# Nanobody mutations at a helical site on FlbT

A lone tyrosine supplies the only aromatic ring in a helical site on the flagellar biosynthesis repressor FlbT from Alphaproteobacteria, where hydrophobic and charged side chains lie close together. Every structure and binding outcome described here comes from computation rather than experiment.

Target sequence: MHSETQSVAIEPGRTFIINGAVVKIDDNGSSLKLDSTASLLTEDHILTEEQATTPAKRIYLMLLSMHINPGAYRTYYIPFMDRMIEFLRGCEIREVRQGLMTILKCVESGRYSEALEACRALMLFESNILQDGAVAQ

Starting nanobody: QVQLVESGGGLVQPRGSLRLSCAASGFSFDDNLVSWYRQAPGKEREMVSTISSSESYINYSDSVKGRFTISRDNAKNTVYLHMNSLKPEDTAVYYCNAFDLMYNPWGQGTQVTVSS

In silico complex, binder last:
């Protein structure tokens, strides 16, 4: 965890560049305009360490870390691959395996936004199974 | 029809070398993790090495690290296991397996025998 954070005043009409994406605050300060190349994650799609209580959620956190901080890719990639392979070796549920393979394909191609989407779908599937107890006979 | 075929096994003297091949038909290795496994008589099948589609991830079991090298040739749809400094303990049937296959049936494998 980094011990410092950055703060930036948000003012109407201001333009920012965040990790290469151009972000403009509208004239009223009520919305953001993004260029067509921008990839957006909203608060609903951000997961904290405390929330990462399942295998799929922990994978999501690793994906999020690699996506947000490209400079940390080497730190997270090998542990991420180790975790994914362990999951694939230990899980026989078809929908889980297909989700994991989709995530891997996306990561190998550098398509992290798509990997995060696939992982959110896996997390939803995981939640439904655990909530219903369908994994246990 | 999806199929993985292992080849290149044989009888070899200690400290010798062999190259095993795993050829895919009916699908492409381009997006697949591929692993080599081996099974000695009376023992459970164990993982030997894994390689990712981009080759950015390569792993070896401790028993073969430094002696075996996994590689892939996507143009030939083939994965290799280069085995050097072979020992009698490496005697086993060697299998390859791709994680993308839902059912992932095991083929006949290829026999490697290192004389004692």

Initially, the binder's CDR1 rests Leu33 on target Ile85 and Leu104. In CDR2, Tyr57 lies against target Tyr77, Met81 and Ile85, while Phe99 in CDR3 meets target Leu88 and Arg89.

## Thr50 to Met and Ser53 to His

Predicted affinity falls sharply with Thr50 to Met and Ser53 to His in CDR2. The original residues only graze target Ile85 and Glu108, respectively, and the mutant cannot be placed reliably. Crowding is possible, but neither mutation can be singled out. The starting design remains the incumbent.

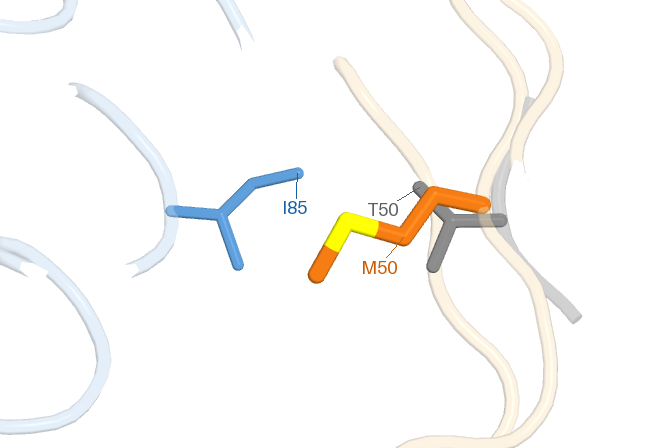
Thr50 to Met near target Ile85, with the old side chain gray, the new one orange and target residues blue. Here and below, any dashes link polar atoms that lie close in one sampled model; the discussion ignores those that don't recur across predictions.

## Ser53 to Pro and Leu101 to Ala

With Ser53 to Pro and Leu101 to Ala, the mutant is predicted to bind more tightly and becomes the incumbent. Both old residues make only marginal contact, whereas Pro53 sits on target Leu104 and Ala101 on target Gln98.

Binder Asp31 gains a salt bridge to target Lys105, and binder Ser35 a hydrogen bond to target Arg89, although binder Leu33 leaves target Ile85. Together, the mutations may help the loops settle.

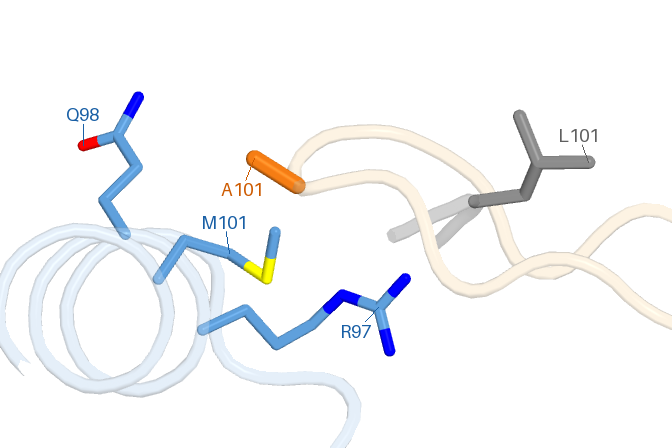
Leu101 to Ala near target Arg97, Gln98 and Met101, with the old binder overlaid on the new pose.

## Phe99 to Ile and Tyr103 to Gly

Phe99 to Ile and Tyr103 to Gly improve predicted binding, and both are kept. Position 99 retains target Leu88 and trades Arg97 and Met101 for Arg89. Position 103 bonds to target Arg97 through its backbone, which needs no ring. Binder Asn104 gains a hydrogen bond to that arginine, and binder Leu33 regains target Ile85, suggesting that a slimmer CDR3 fits better.

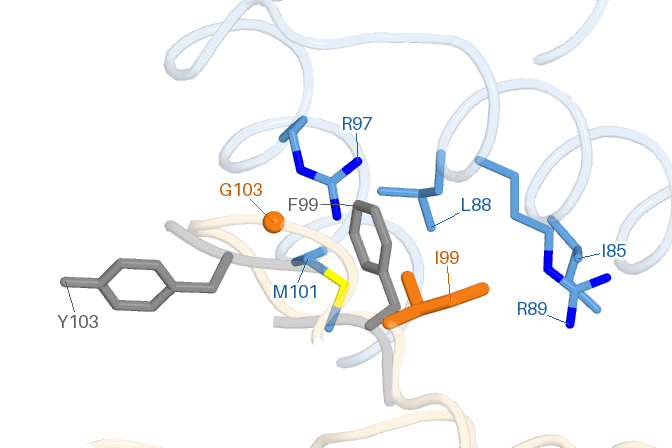
Phe99 to Ile and Tyr103 to Gly among target Ile85, Leu88, Arg89, Arg97 and Met101.

## Asp100 to Tyr

Asp100 to Tyr leaves predicted binding essentially unchanged, so the incumbent stays. Either residue hydrogen-bonds to target Arg97 through its backbone, and the ring finds no additional partner.

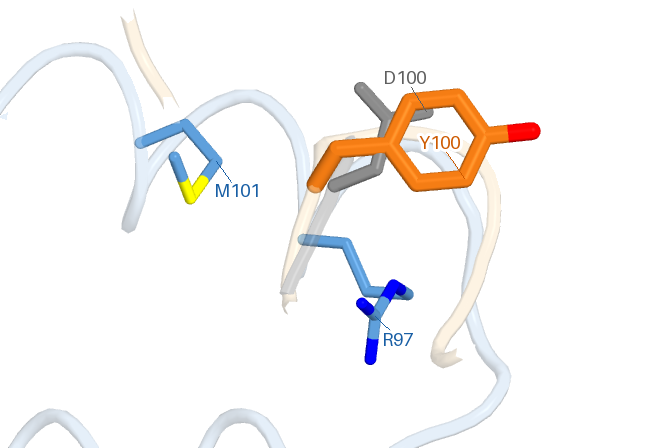
Asp100 to Tyr beside target Arg97 and Met101.

## Ser56 to Asp and Asp100 to Glu

Pairing Ser56 to Asp with Asp100 to Glu reduces predicted binding, and neither is kept. Position 56 still touches target Tyr77 but exchanges hydrogen bonds to Tyr77 and Glu108 for one to Tyr73, perhaps because the glutamate repels the new carboxylate.

Glu100 keeps its backbone bond and adds contact with target Met101. Packing also grows elsewhere, but binder Ser35 and Tyr37 lose their hydrogen bonds to target Arg89.

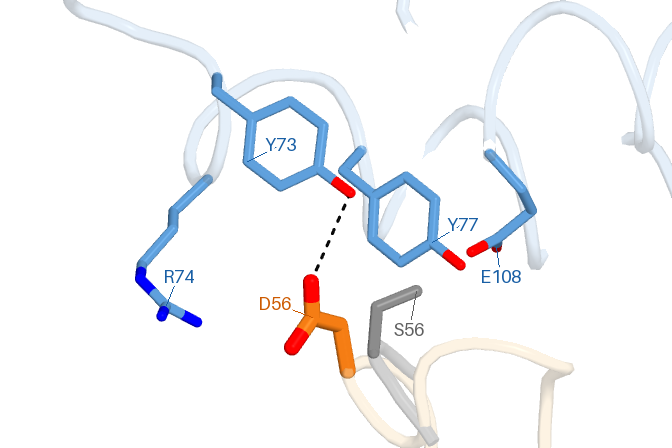
Ser56 to Asp near target Tyr73, Arg74, Tyr77 and Glu108.

## Asp31 to Trp and Thr50 to Trp

The mutant carrying Asp31 to Trp and Thr50 to Trp is predicted to bind more weakly and is set aside. Trp31 lies against target Lys105 and Glu108 but cannot form the salt bridge. Trp50 covers target Tyr77, Met81 and Ile85, giving up threonine's hydrogen bond to target Arg89. Binder Ser35 and Ser56 lose hydrogen bonds too, and the extra packing apparently fails to compensate.

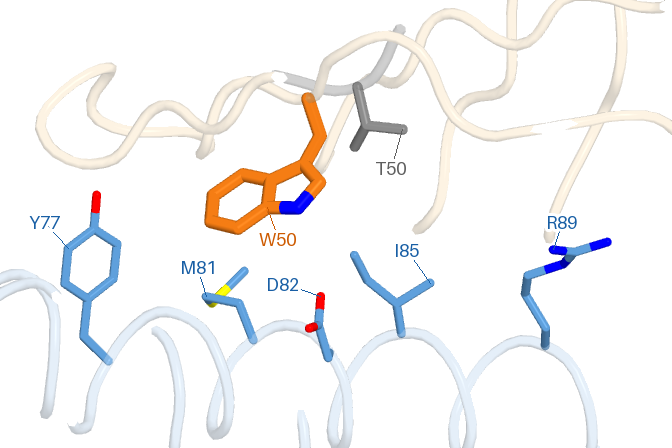
Thr50 to Trp among target Tyr77, Met81, Asp82, Ile85 and Arg89.

## Leu33 to Gln and Ile99 to Arg

Leu33 to Gln and Ile99 to Arg greatly reduce predicted binding and are dropped. The incumbent's Leu33 touches target Ile85 and Leu104, and its Ile99 target Leu88 and Arg89. Polar replacements probably suit this largely hydrophobic surface poorly, though there is no dependable pose to show how.

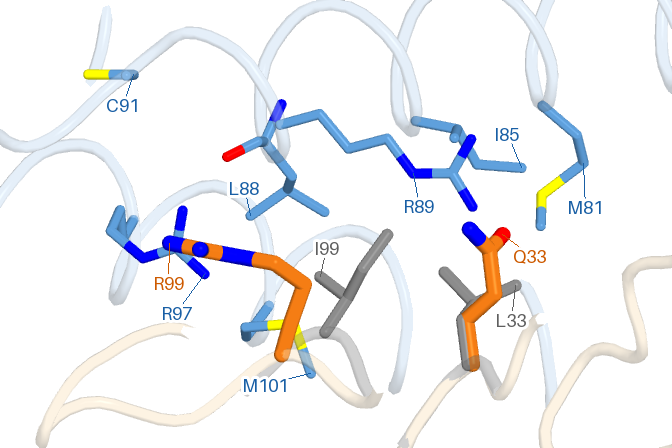
Leu33 to Gln and Ile99 to Arg, overlaid on the earlier pose, near target Met81, Ile85, Leu88 and Arg89.

## Asp100 to Thr

Predicted affinity rises with Asp100 to Thr, which joins the incumbent. The backbone hydrogen bond to target Arg97 is present before and after, so the contacts do not explain the gain.

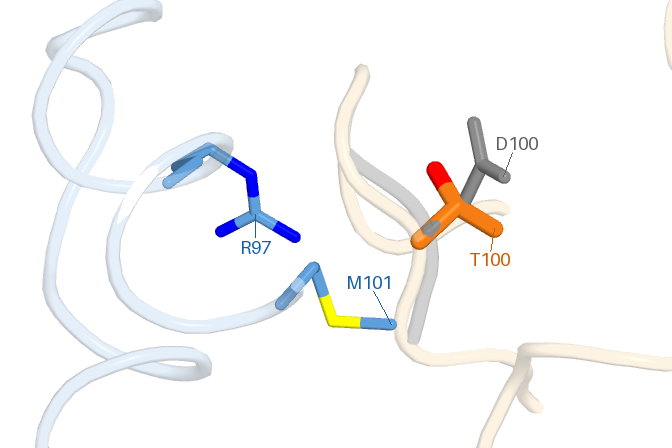
Asp100 to Thr beside target Arg97 and Met101.

## Met102 to Asp and Asn104 to Asp

After Met102 to Asp and Asn104 to Asp, predicted affinity holds about level, and the incumbent stands. Position 102 swaps packing against target Arg94 for a salt bridge. Position 104 forms salt bridges with target Arg89 and Arg97 in place of hydrogen bonds to Arg97 and the backbone of Leu88 and Arg89. The charge pairs may merely offset what they replace.

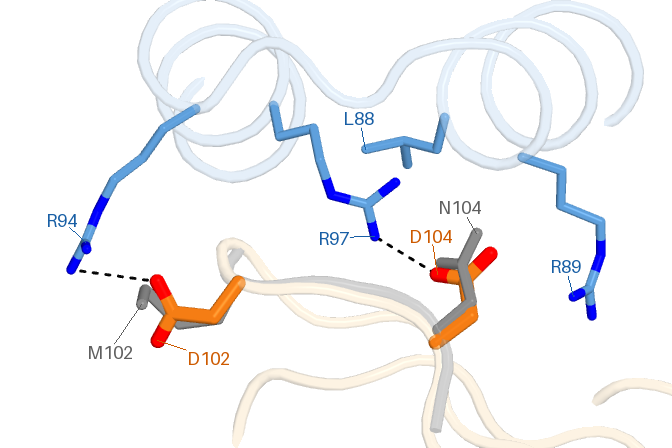
Met102 to Asp and Asn104 to Asp near target Leu88, Arg89, Arg94 and Arg97.

## Asn104 to Asp

On its own, Asn104 to Asp makes little difference to predicted binding and is not adopted. A salt bridge to target Arg97 replaces the asparagine's hydrogen bonds. Aspartate cannot donate to the target's backbone carbonyls, which may cancel the benefit of its charge.

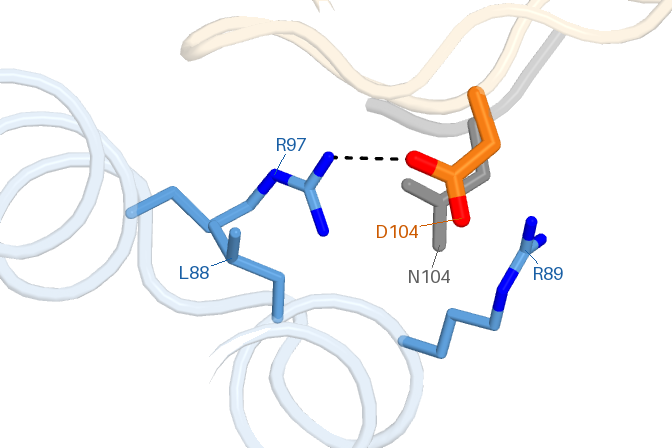
Asn104 to Asp beside target Leu88, Arg89 and Arg97.

## Tyr57 to Leu and Asn59 to Ser

With Tyr57 to Leu and Asn59 to Ser, predicted affinity falls, leaving the incumbent in place. Leucine keeps target Tyr77 and Met81 but loses Ile78, Ile85 and the hydrogen bond to Asp82. Binder Ser35 also releases target Arg89. Neither residue at 59 has a consistent target contact, so losing the tyrosine is the likelier cause, though it is not tested alone.

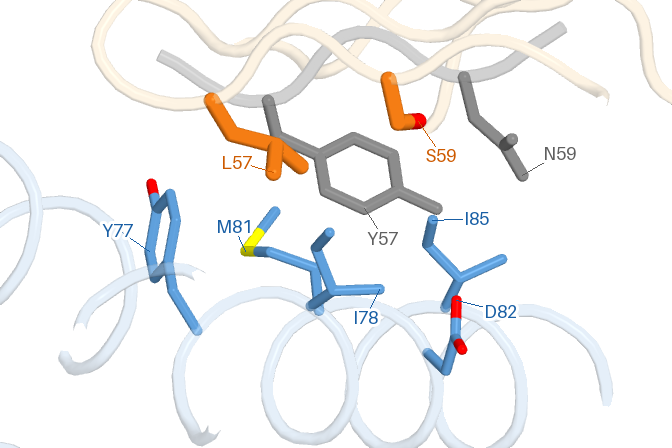
Tyr57 to Leu and Asn59 to Ser with target Tyr77, Ile78, Met81, Asp82 and Ile85.

## Ser56 to Arg

The Ser56 to Arg mutant is predicted to bind about as tightly as the incumbent, which stays. Serine's hydrogen bonds to target Tyr77 and Glu108 give way to bonds with target Tyr73 and the backbone of Val107 and Glu108. Arginine also lies against both former partners, in what seems an even exchange.

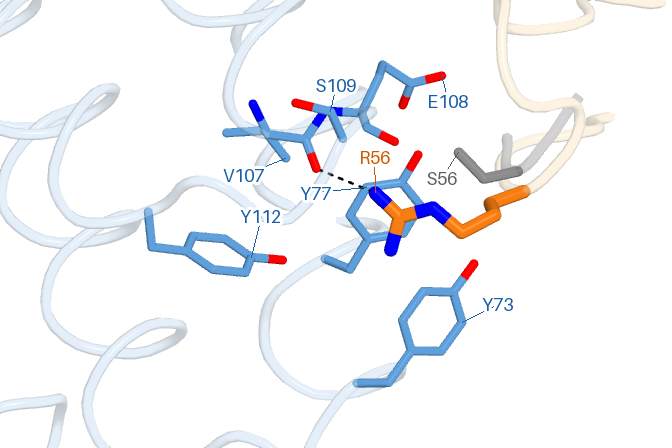
Ser56 to Arg near target Tyr73, Tyr77, Val107 and Glu108.

## Asn32 to Asp and Met102 to Asp

Predicted binding is effectively unchanged by Asn32 to Asp with Met102 to Asp, and neither carries forward. Position 32 only brushes target Met101 either way. Asp102 leaves target Arg94 and skims Arg97 and Gln98, so its earlier salt bridge appears to depend on context.

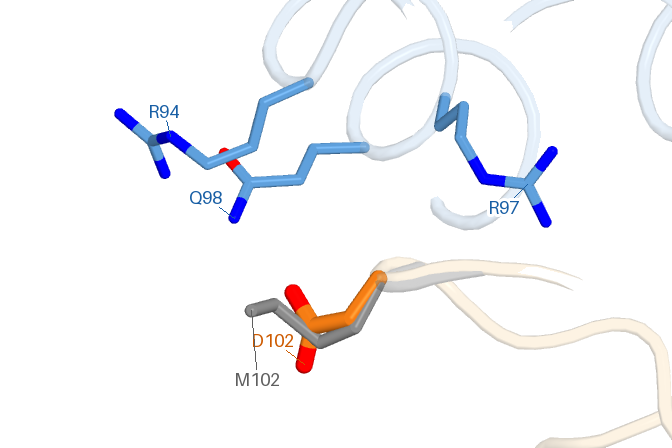
Met102 to Asp near target Arg94, Arg97 and Gln98.

## Asn32 to Asp and Asn104 to Asp

Combining Asn32 to Asp with Asn104 to Asp gives similar predicted affinity, so the incumbent is retained. Asp32 remains peripheral, while Asp104 again trades hydrogen bonds for a salt bridge to target Arg97.

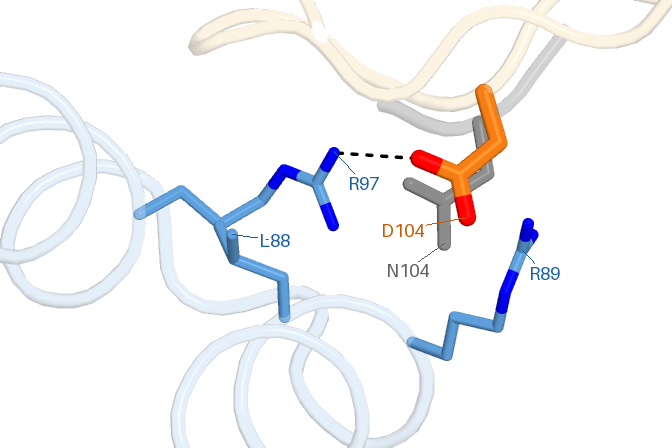
Asn104 to Asp with target Leu88, Arg89 and Arg97.

## Leu33 to Arg

The Leu33 to Arg mutant is predicted to bind far more weakly and is discarded. The pose changes: where leucine touches target Ile85 and Leu104, arginine instead hydrogen-bonds to target Asn128 and Gln131. The original hydrophobic patch probably cannot accommodate a long, charged side chain.

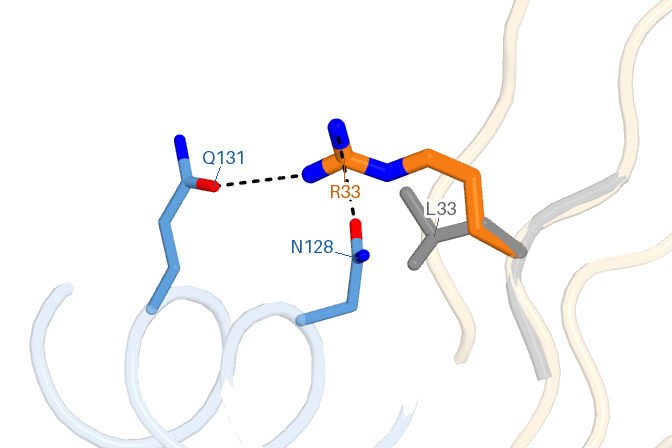
Leu33 to Arg near target Asn128 and Gln131, with the old binder overlaid on the new pose.

## Leu33 to Ile

Leu33 to Ile keeps predicted affinity about steady and is not retained. Isoleucine preserves the contacts with target Ile85 and Leu104, although binder Ala101 slips off target Gln98. Hydrophobic character seems to matter more here than branching.

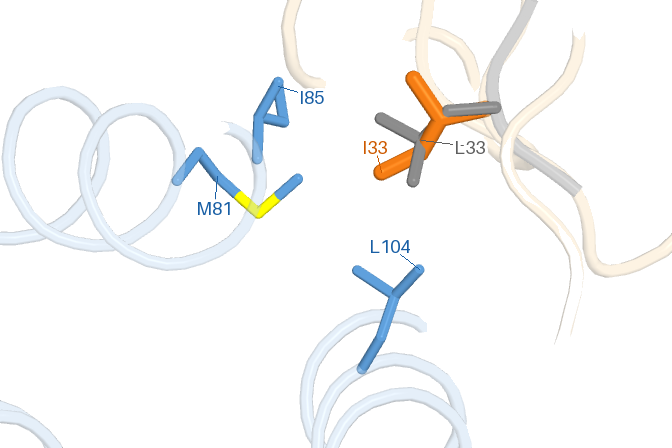
Leu33 to Ile among target Met81, Ile85 and Leu104.

## The final design and what FlbT wants

The best design carries Ser53 to Pro, Phe99 to Ile, Asp100 to Thr, Leu101 to Ala and Tyr103 to Gly. It is predicted to bind far more tightly than the start, with moderate confidence in the modelled interface.

Final nanobody: QVQLVESGGGLVQPRGSLRLSCAASGFSFDDNLVSWYRQAPGKEREMVSTISPSESYINYSDSVKGRFTISRDNAKNTVYLHMNSLKPEDTAVYYCNAITAMGNPWGQGTQVTVSS

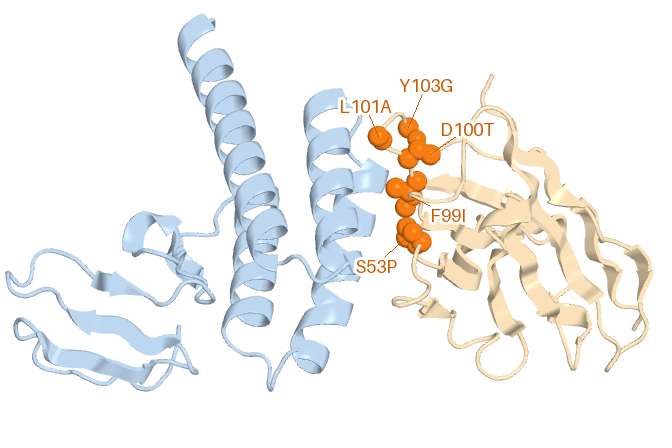
The final complex, with the target pale blue, the binder pale orange and side chains that differ from the start as orange spheres.

The predictions favor a hydrophobic center: binder Leu or Ile at 33 against target Ile85 and Leu104, and binder Tyr57 spanning target Tyr77 to Ile85 while bonding to Asp82. They also favor binder Pro53 with Ala101 and Ile99 with Gly103, each supported only as a pair. The CDR3 backbone holds target Arg97, and threonine is the best residue tried at 100.

Around that center, the favored model keeps polar partners: binder Asp31 for target Lys105, binder Ser35, Tyr37 and Thr50 for target Arg89, and CDR2 serines for target Glu108. New acids at binder 32, 102 and 104 bring no predicted gain. The clearest thing to avoid is arginine at 33. Paired mutations also caution against polar residues at 33 and 99, bulk at 50, an acid at 56 and removing the ring at 57.